# Mutating a nanobody against a Pasteurella STAS-like domain

The target, a STAS-like domain-containing protein from Pasteurella, or possibly one domain of it: METVKILEILGDSPMARSQAKTIAKILPHQGNIQVDFKDVQIVGQGFADQLFRVFKNEHPNVNLIPINMSEDVEFMVRHVGGI

The starting binder, a 126-residue nanobody: QVQLVESGGGLVQAGGSLRLSCAASGNIGSKYIMGWYRQTPGSQRELVATILSRGYPGAGNTNYVDSVKGRFTISGDNAKNTVYLQMSSLKPEDTAVYYCNLFLRPRGTREYYDYWGQGTQVTVSS

Here is the predicted structure of the unmutated complex.
Amino acid sequence: METVKILEILGDSPMARSQAKTIAKILPHQGNIQVDFKDVQIVGQGFADQLFRVFKNEHPNVNLIPINMSEDVEFMVRHVGGI
Amino acid sequence: QVQLVESGGGLVQAGGSLRLSCAASGNIGSKYIMGWYRQTPGSQRELVATILSRGYPGAGNTNYVDSVKGRFTISGDNAKNTVYLQMSSLKPEDTAVYYCNLFLRPRGTREYYDYWGQGTQVTVSS
């Protein structure tokens, strides 16, 4: 199982869709993938939508598993239908 | 009890403008997302625009579907718990029922709520 650490790649507050596209370029296009939000304070609506809705729709065999979410990150991911 | 009151829909010619309003009643706190979705018969409801309340880090952050970027602007008035959608350069394909949405988690809970307005018809004639 592959793990992507958001803080290390994008910092503590990724807001833009382009940052989610950066993550998507390095993800496998199938299988279970942990997305680690440790020490991430917030994500933007565009970021969350691109990663958890758009990318997942484009690659239906991917299962993104967000972990270590703050309350504010979890709120956003749930809003876009990611969990 | 939360209720959403929508206004501003109607009939307009292509190239025209409309402004939708949606006011949330009741105590919704300071942390929420409000926005607009639209739906045509036989299709799923689609996102149009959403805006993050000022109680969050990154307050005022917006999200738009690509087909409305540059033409529609969402804005909020947190003092009135109201969201506005300024719709410009309207096209016949913008014809739909527009629904106001409020997404929130009440303080001290792990429960998430979606509230929906009754919808307002927007019709764009060619």

The site centers on a helical stretch of the target, with acidic E71 and D72 at one end, hydrophobic F75 and M76 in the middle, and R78 and H79 beyond. The nanobody also reaches the target's R17, I42 and Q45. Numbering runs sequentially along each chain, rather than by an antibody scheme.

All structures and outcomes here are computed predictions, not measurements. Each trial mutates the nanobody and is compared with the parent sequence, the best design so far.

1. Consider G58F/L104R. Does it raise, lower or preserve binding? It is predicted to lower it sharply. In the parent sequence, G58 in CDR2 only grazes the target's M15, and L104 in CDR3 grazes its F75. The mutant has no reliable placement. Added bulk or a new charge could be responsible, but the pair cannot be separated.

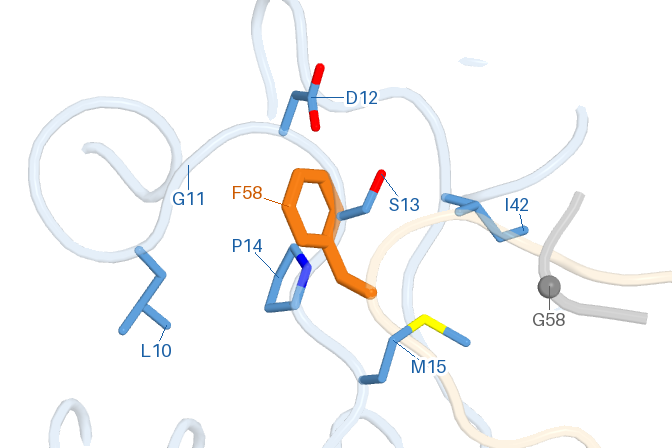
G58F overlaid on the earlier pose near target residues L10 to M15 and I42, with the old side chain gray, the new one orange and the target's residues blue. Here and below, any dashes link polar atoms that lie close in one sampled model; a bond that most other predictions lack is treated as absent in the text.

2. Is Y112M a good idea or a bad one for binding? Good, by the prediction: affinity rises greatly. The CDR3 tyrosine lies against the target's F75 and R78, whereas methionine meets E71, E74 and F75. The binder shifts, and its K31 gains contact with F75 and a salt bridge to E71, while some contacts with the target's M76 and Q45 go. A flexible chain may settle against this helix more easily than a ring. Y112M enters the parent sequence.

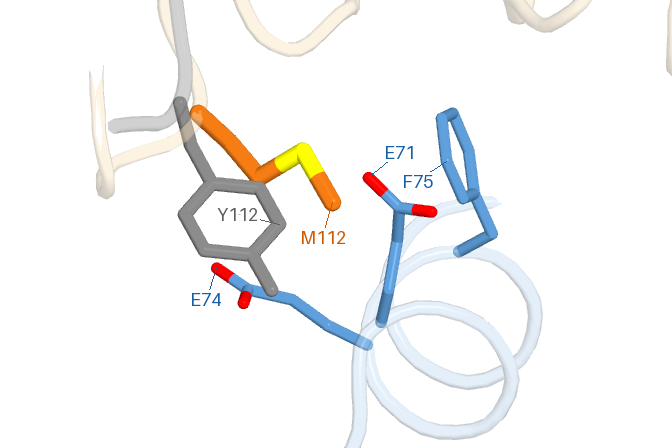
Y112M beside target E71, E74 and F75, with the old binder overlaid on the new pose.

3. If we introduce L104Q, should we expect improvement? No, expect a decline. Either side chain only brushes the target's F75, and the binder's G58 and A59 even gain contacts, so the interface does not explain the loss. Leucine may help support CDR3 itself.

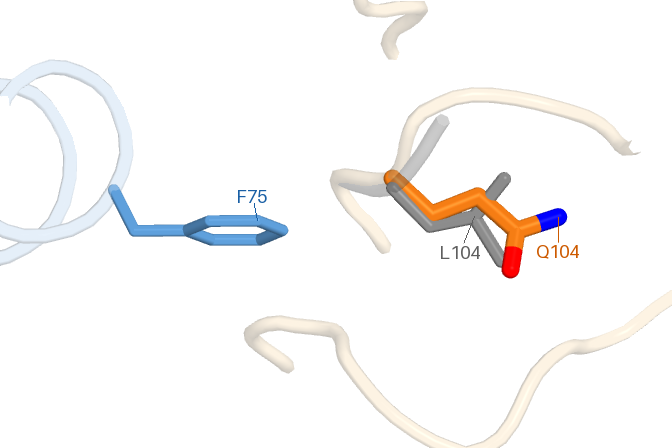
L104Q near target F75.

4. Does G58R impair binding? Yes, predicted binding falls. Glycine skims the target's Q45, and arginine merely skims M15. Elsewhere, hydrogen bonds form to the target's D72 and Q45, while the binder's Y56 leaves I42. These changes give no clear cause, though the loop may need glycine's backbone freedom.

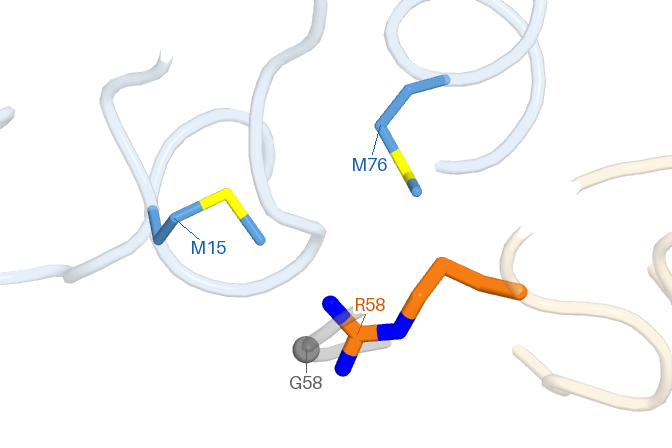
G58R near target M15 and M76, with the old binder overlaid on the new pose.

5. What does I33L do to binding? It raises it in the prediction. Both isomers at this CDR1 position rest on the target's F75, R78 and H79. The binder's F103 gains the target's E74, while its M112 loses E71. Moving the side chain's branch outward plausibly refines the fit. I33L is kept.

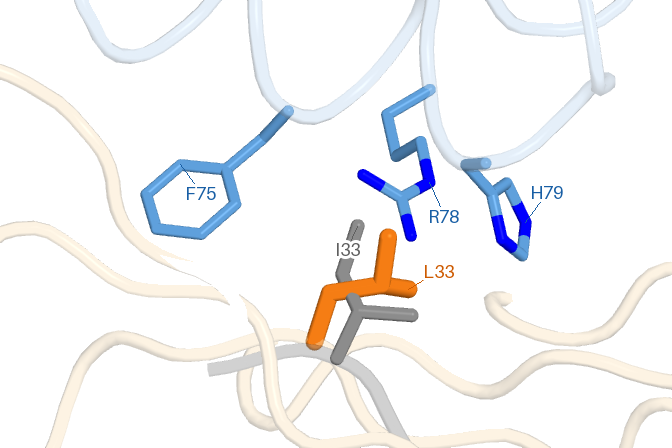
I33L against target F75, R78 and H79.

6. How about I51V/Y56L in CDR2, good idea or bad? Good, with affinity predicted to rise. Residue 51 hardly reaches the target's H79 in either form. Y56 contacts the target's I42, D72 and M76 and hydrogen-bonds to D72. Leucine trades all that for F75, and the binder's P57 settles against D72. The trade suggests a useful hydrophobic fit, though neither mutation is tested alone. Both are carried forward.

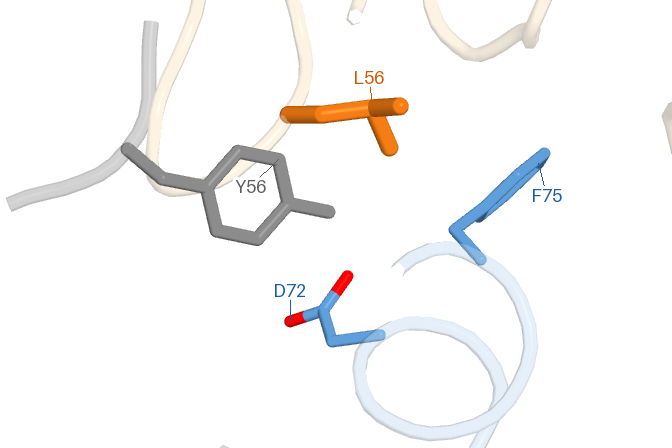
Y56L near target D72 and F75, with the old binder overlaid on the new pose.

7. Should we expect R105Q/D114G to improve the binder? No, expect a steep decline. These CDR3 residues form salt bridges in the parent sequence, R105 with the target's E71 and D114 with its R78. Both charges disappear, and no dependable pose emerges. Charge pairing probably matters, but we cannot apportion the loss.

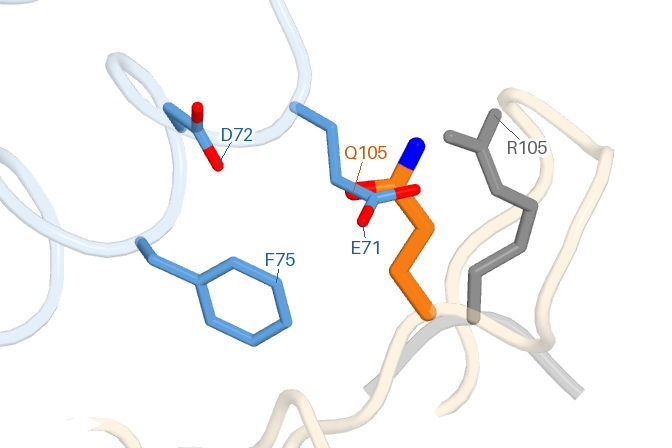
R105Q overlaid on the earlier pose near target E71, D72 and F75.

8. Does L56F impair binding? Yes, it is modelled as weaker. Phenylalanine still meets the target's F75, but the binder's L52 loses the target's M76, and P57 loses D72. Since tyrosine also belongs to a lower-ranked design, a ring here may seat CDR2 less well than leucine.

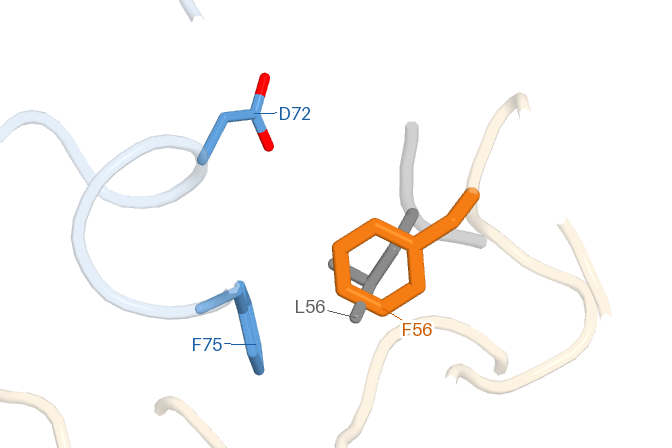
L56F near target D72 and F75.

9. Take K31H/L52N. Does binding rise, fall or hold? The predicted fall is large. K31 in CDR1 bridges the target's E71 and D72 and leans on F75, while L52 in CDR2 covers M76 and H79. The mutant cannot be placed with confidence. Histidine is shorter and mostly neutral, and asparagine is polar, so either could spoil the match.

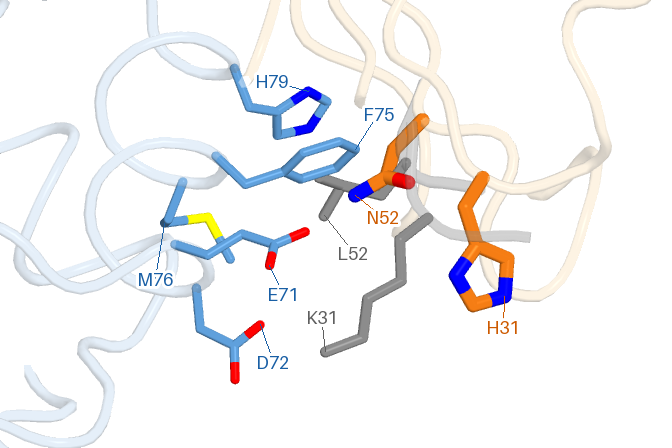
K31H/L52N with target E71, D72, F75, M76 and H79.

10. Is L52Y/R105Y a good idea for binding? No, predicted affinity drops heavily. One tyrosine replaces the leucine on the target's M76 and H79, and the other replaces the arginine paired with E71. No trustworthy pose results. Crowding, lost charge or both may be at work.

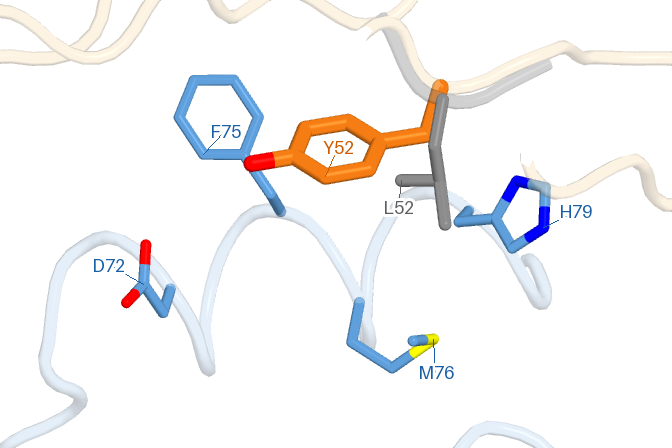
L52Y overlaid on the earlier pose near target D72, F75, M76 and H79.

11. If we introduce P57G/R105H, should the binder improve? No, a large decline is expected. Proline rests on the target's D72, whereas glycine scarcely reaches M76. Histidine contacts the target's E71 and F75, but a hydrogen bond to E71 replaces the salt bridge. The binder's Y37 and N101 also lose their hydrogen bonds to R78. A looser CDR2 and weaker charge pairing are both plausible causes.

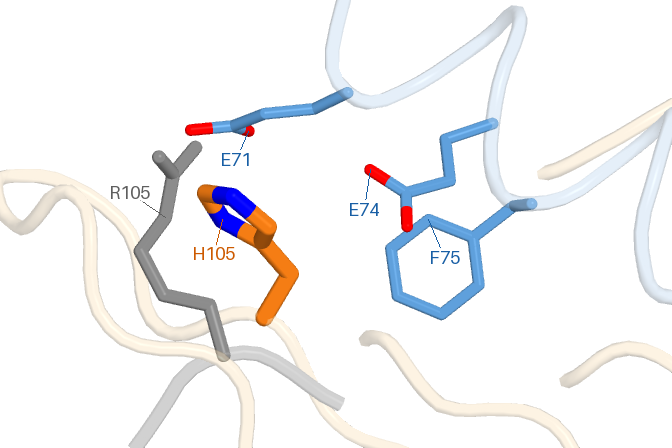
R105H beside target E71, E74 and F75.

12. Does M112F impair binding? Yes, severely in the prediction. Methionine lies along the target's E74 and F75, and with phenylalanine no convincing pose is found. Both aromatic residues tried here fare much worse than methionine, which suggests that shape and flexibility matter beyond hydrophobicity.

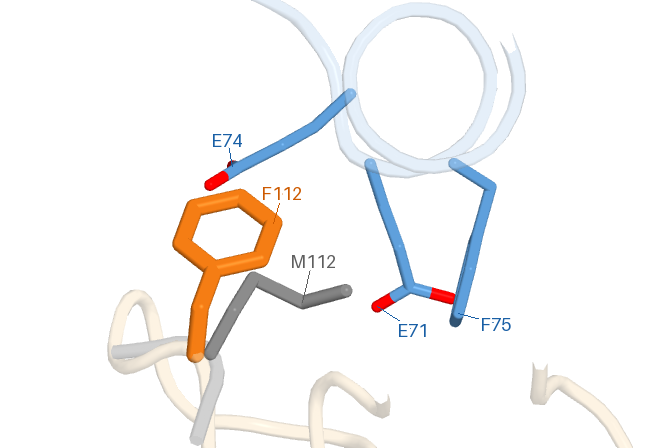
M112F overlaid on the earlier pose near target E71, E74 and F75.

13. Consider T50I. Is binding raised, lowered or preserved? It is predicted to be much lower. The CDR2 threonine hydrogen-bonds to both the backbone and side chain of the target's H79. Isoleucine touches H79 but has no hydroxyl to offer, and binder contacts with the target's Q45, D72 and M76 also go. The hydroxyl likely anchors this part of the interface.

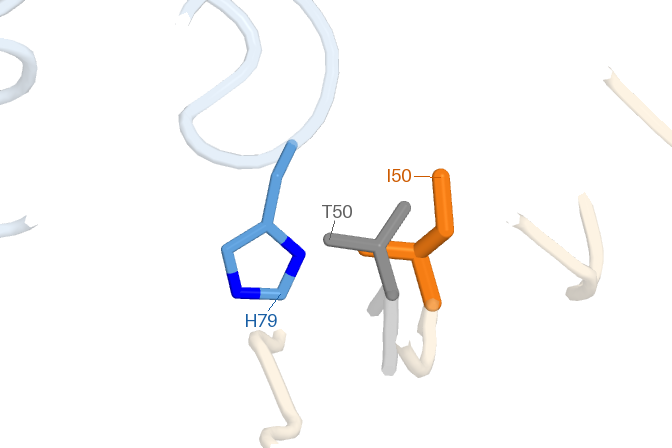
T50I beside target H79.

14. L104Y/D114F: good idea or bad? Bad, with a large predicted drop. L104 only borders the target's F75, but D114 supplies a salt bridge to R78. With two rings in their place, the pose is unresolved. Losing the acid is a reasonable suspect, although changing L104 alone is also unfavorable in trial 3.

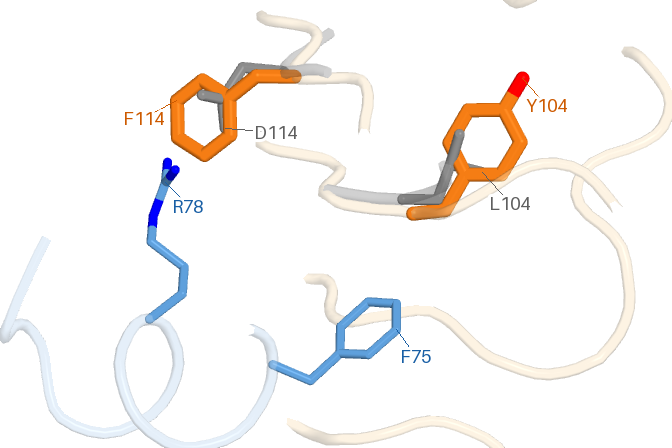
L104Y/D114F overlaid on the earlier pose near target F75 and R78.

15. Should we expect better binding from K31I? No, expect far weaker binding. Isoleucine keeps contact with the target's F75 but cannot form lysine's salt bridges to E71 and D72. The binder's L56, P57 and T62 lose contacts too. This single mutation suggests that the positive charge matters, beyond lysine's hydrocarbon stem.

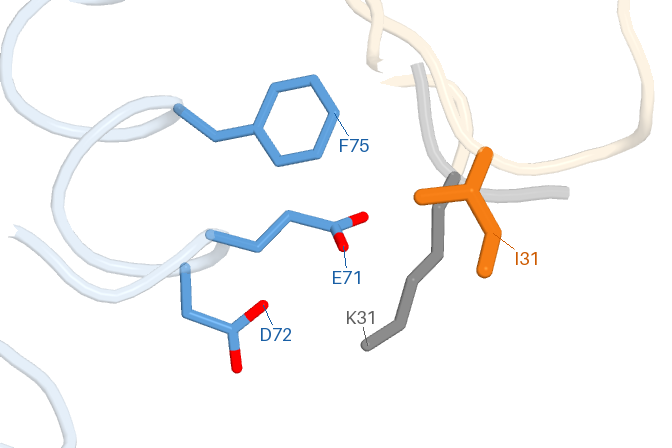
K31I near target E71, D72 and F75.

16. Does D114E impair binding? Yes, the computed loss is large. Glutamate retains the salt bridge to the target's R78, and the binder's M112 regains E71. However, the binder loses salt bridges from K31 to the target's D72 and from D66 to R53, along with Y37's hydrogen bond to R78. One extra methylene may displace the surrounding network, so length seems to matter even when charge is preserved.

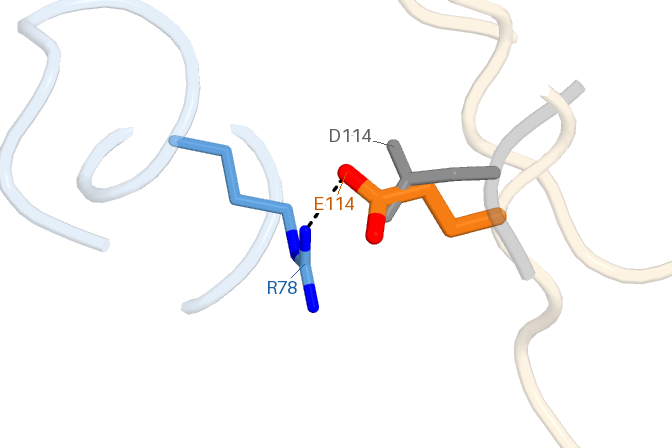
D114E beside target R78.

17. What does L52F do to binding? It is predicted to lower it greatly. Leucine fits against the target's M76 and H79, while phenylalanine leaves no credible pose. The ring may be too large. Together with the paired asparagine and tyrosine mutations, this points toward a medium-sized aliphatic side chain.

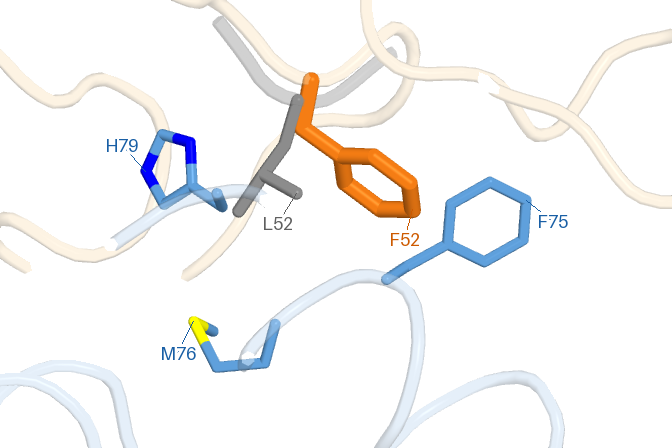
L52F overlaid on the earlier pose near target F75, M76 and H79.

The best design carries I33L/I51V/Y56L/Y112M. It has a confidently modelled interface and is predicted to bind far better than the start: QVQLVESGGGLVQAGGSLRLSCAASGNIGSKYLMGWYRQTPGSQRELVATVLSRGLPGAGNTNYVDSVKGRFTISGDNAKNTVYLQMSSLKPEDTAVYYCNLFLRPRGTREMYDYWGQGTQVTVSS

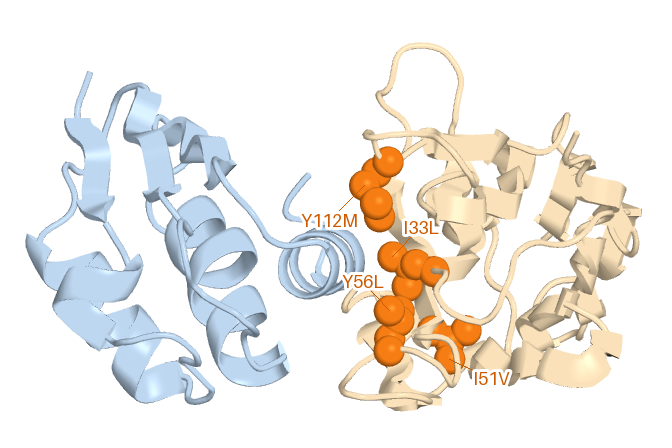
The final complex, with the target pale blue, the binder pale orange and the side chains that differ from the start shown as orange spheres.

So what does this target want? The predictions favor a hydrophobic center over its F75, M76 and H79, supplied by the binder's L33, L52, L56, F103 and M112. Leucine suits positions 33, 52 and 56, and flexible methionine suits 112.

Around that center, they favor closely fitted polar partners. The binder's K31 pairs with the target's E71 and D72, and R105 also pairs with E71, though it is never mutated alone. The short acid D114 meets the target's R78, supported by the binder's Y37 and N101, and the hydroxyl of T50 holds the target's H79. In the framework, the binder's T62, N63 and D66 reach the target's Q45, H79 and R53, respectively, contacts that no mutation tests directly.

The predictions argue against rings at binder positions 52, 56 and 112, against removing the charge at 31 or the hydroxyl at 50, and against lengthening the acid at 114. They also favor keeping G58 and L104, even though both make little contact with the target.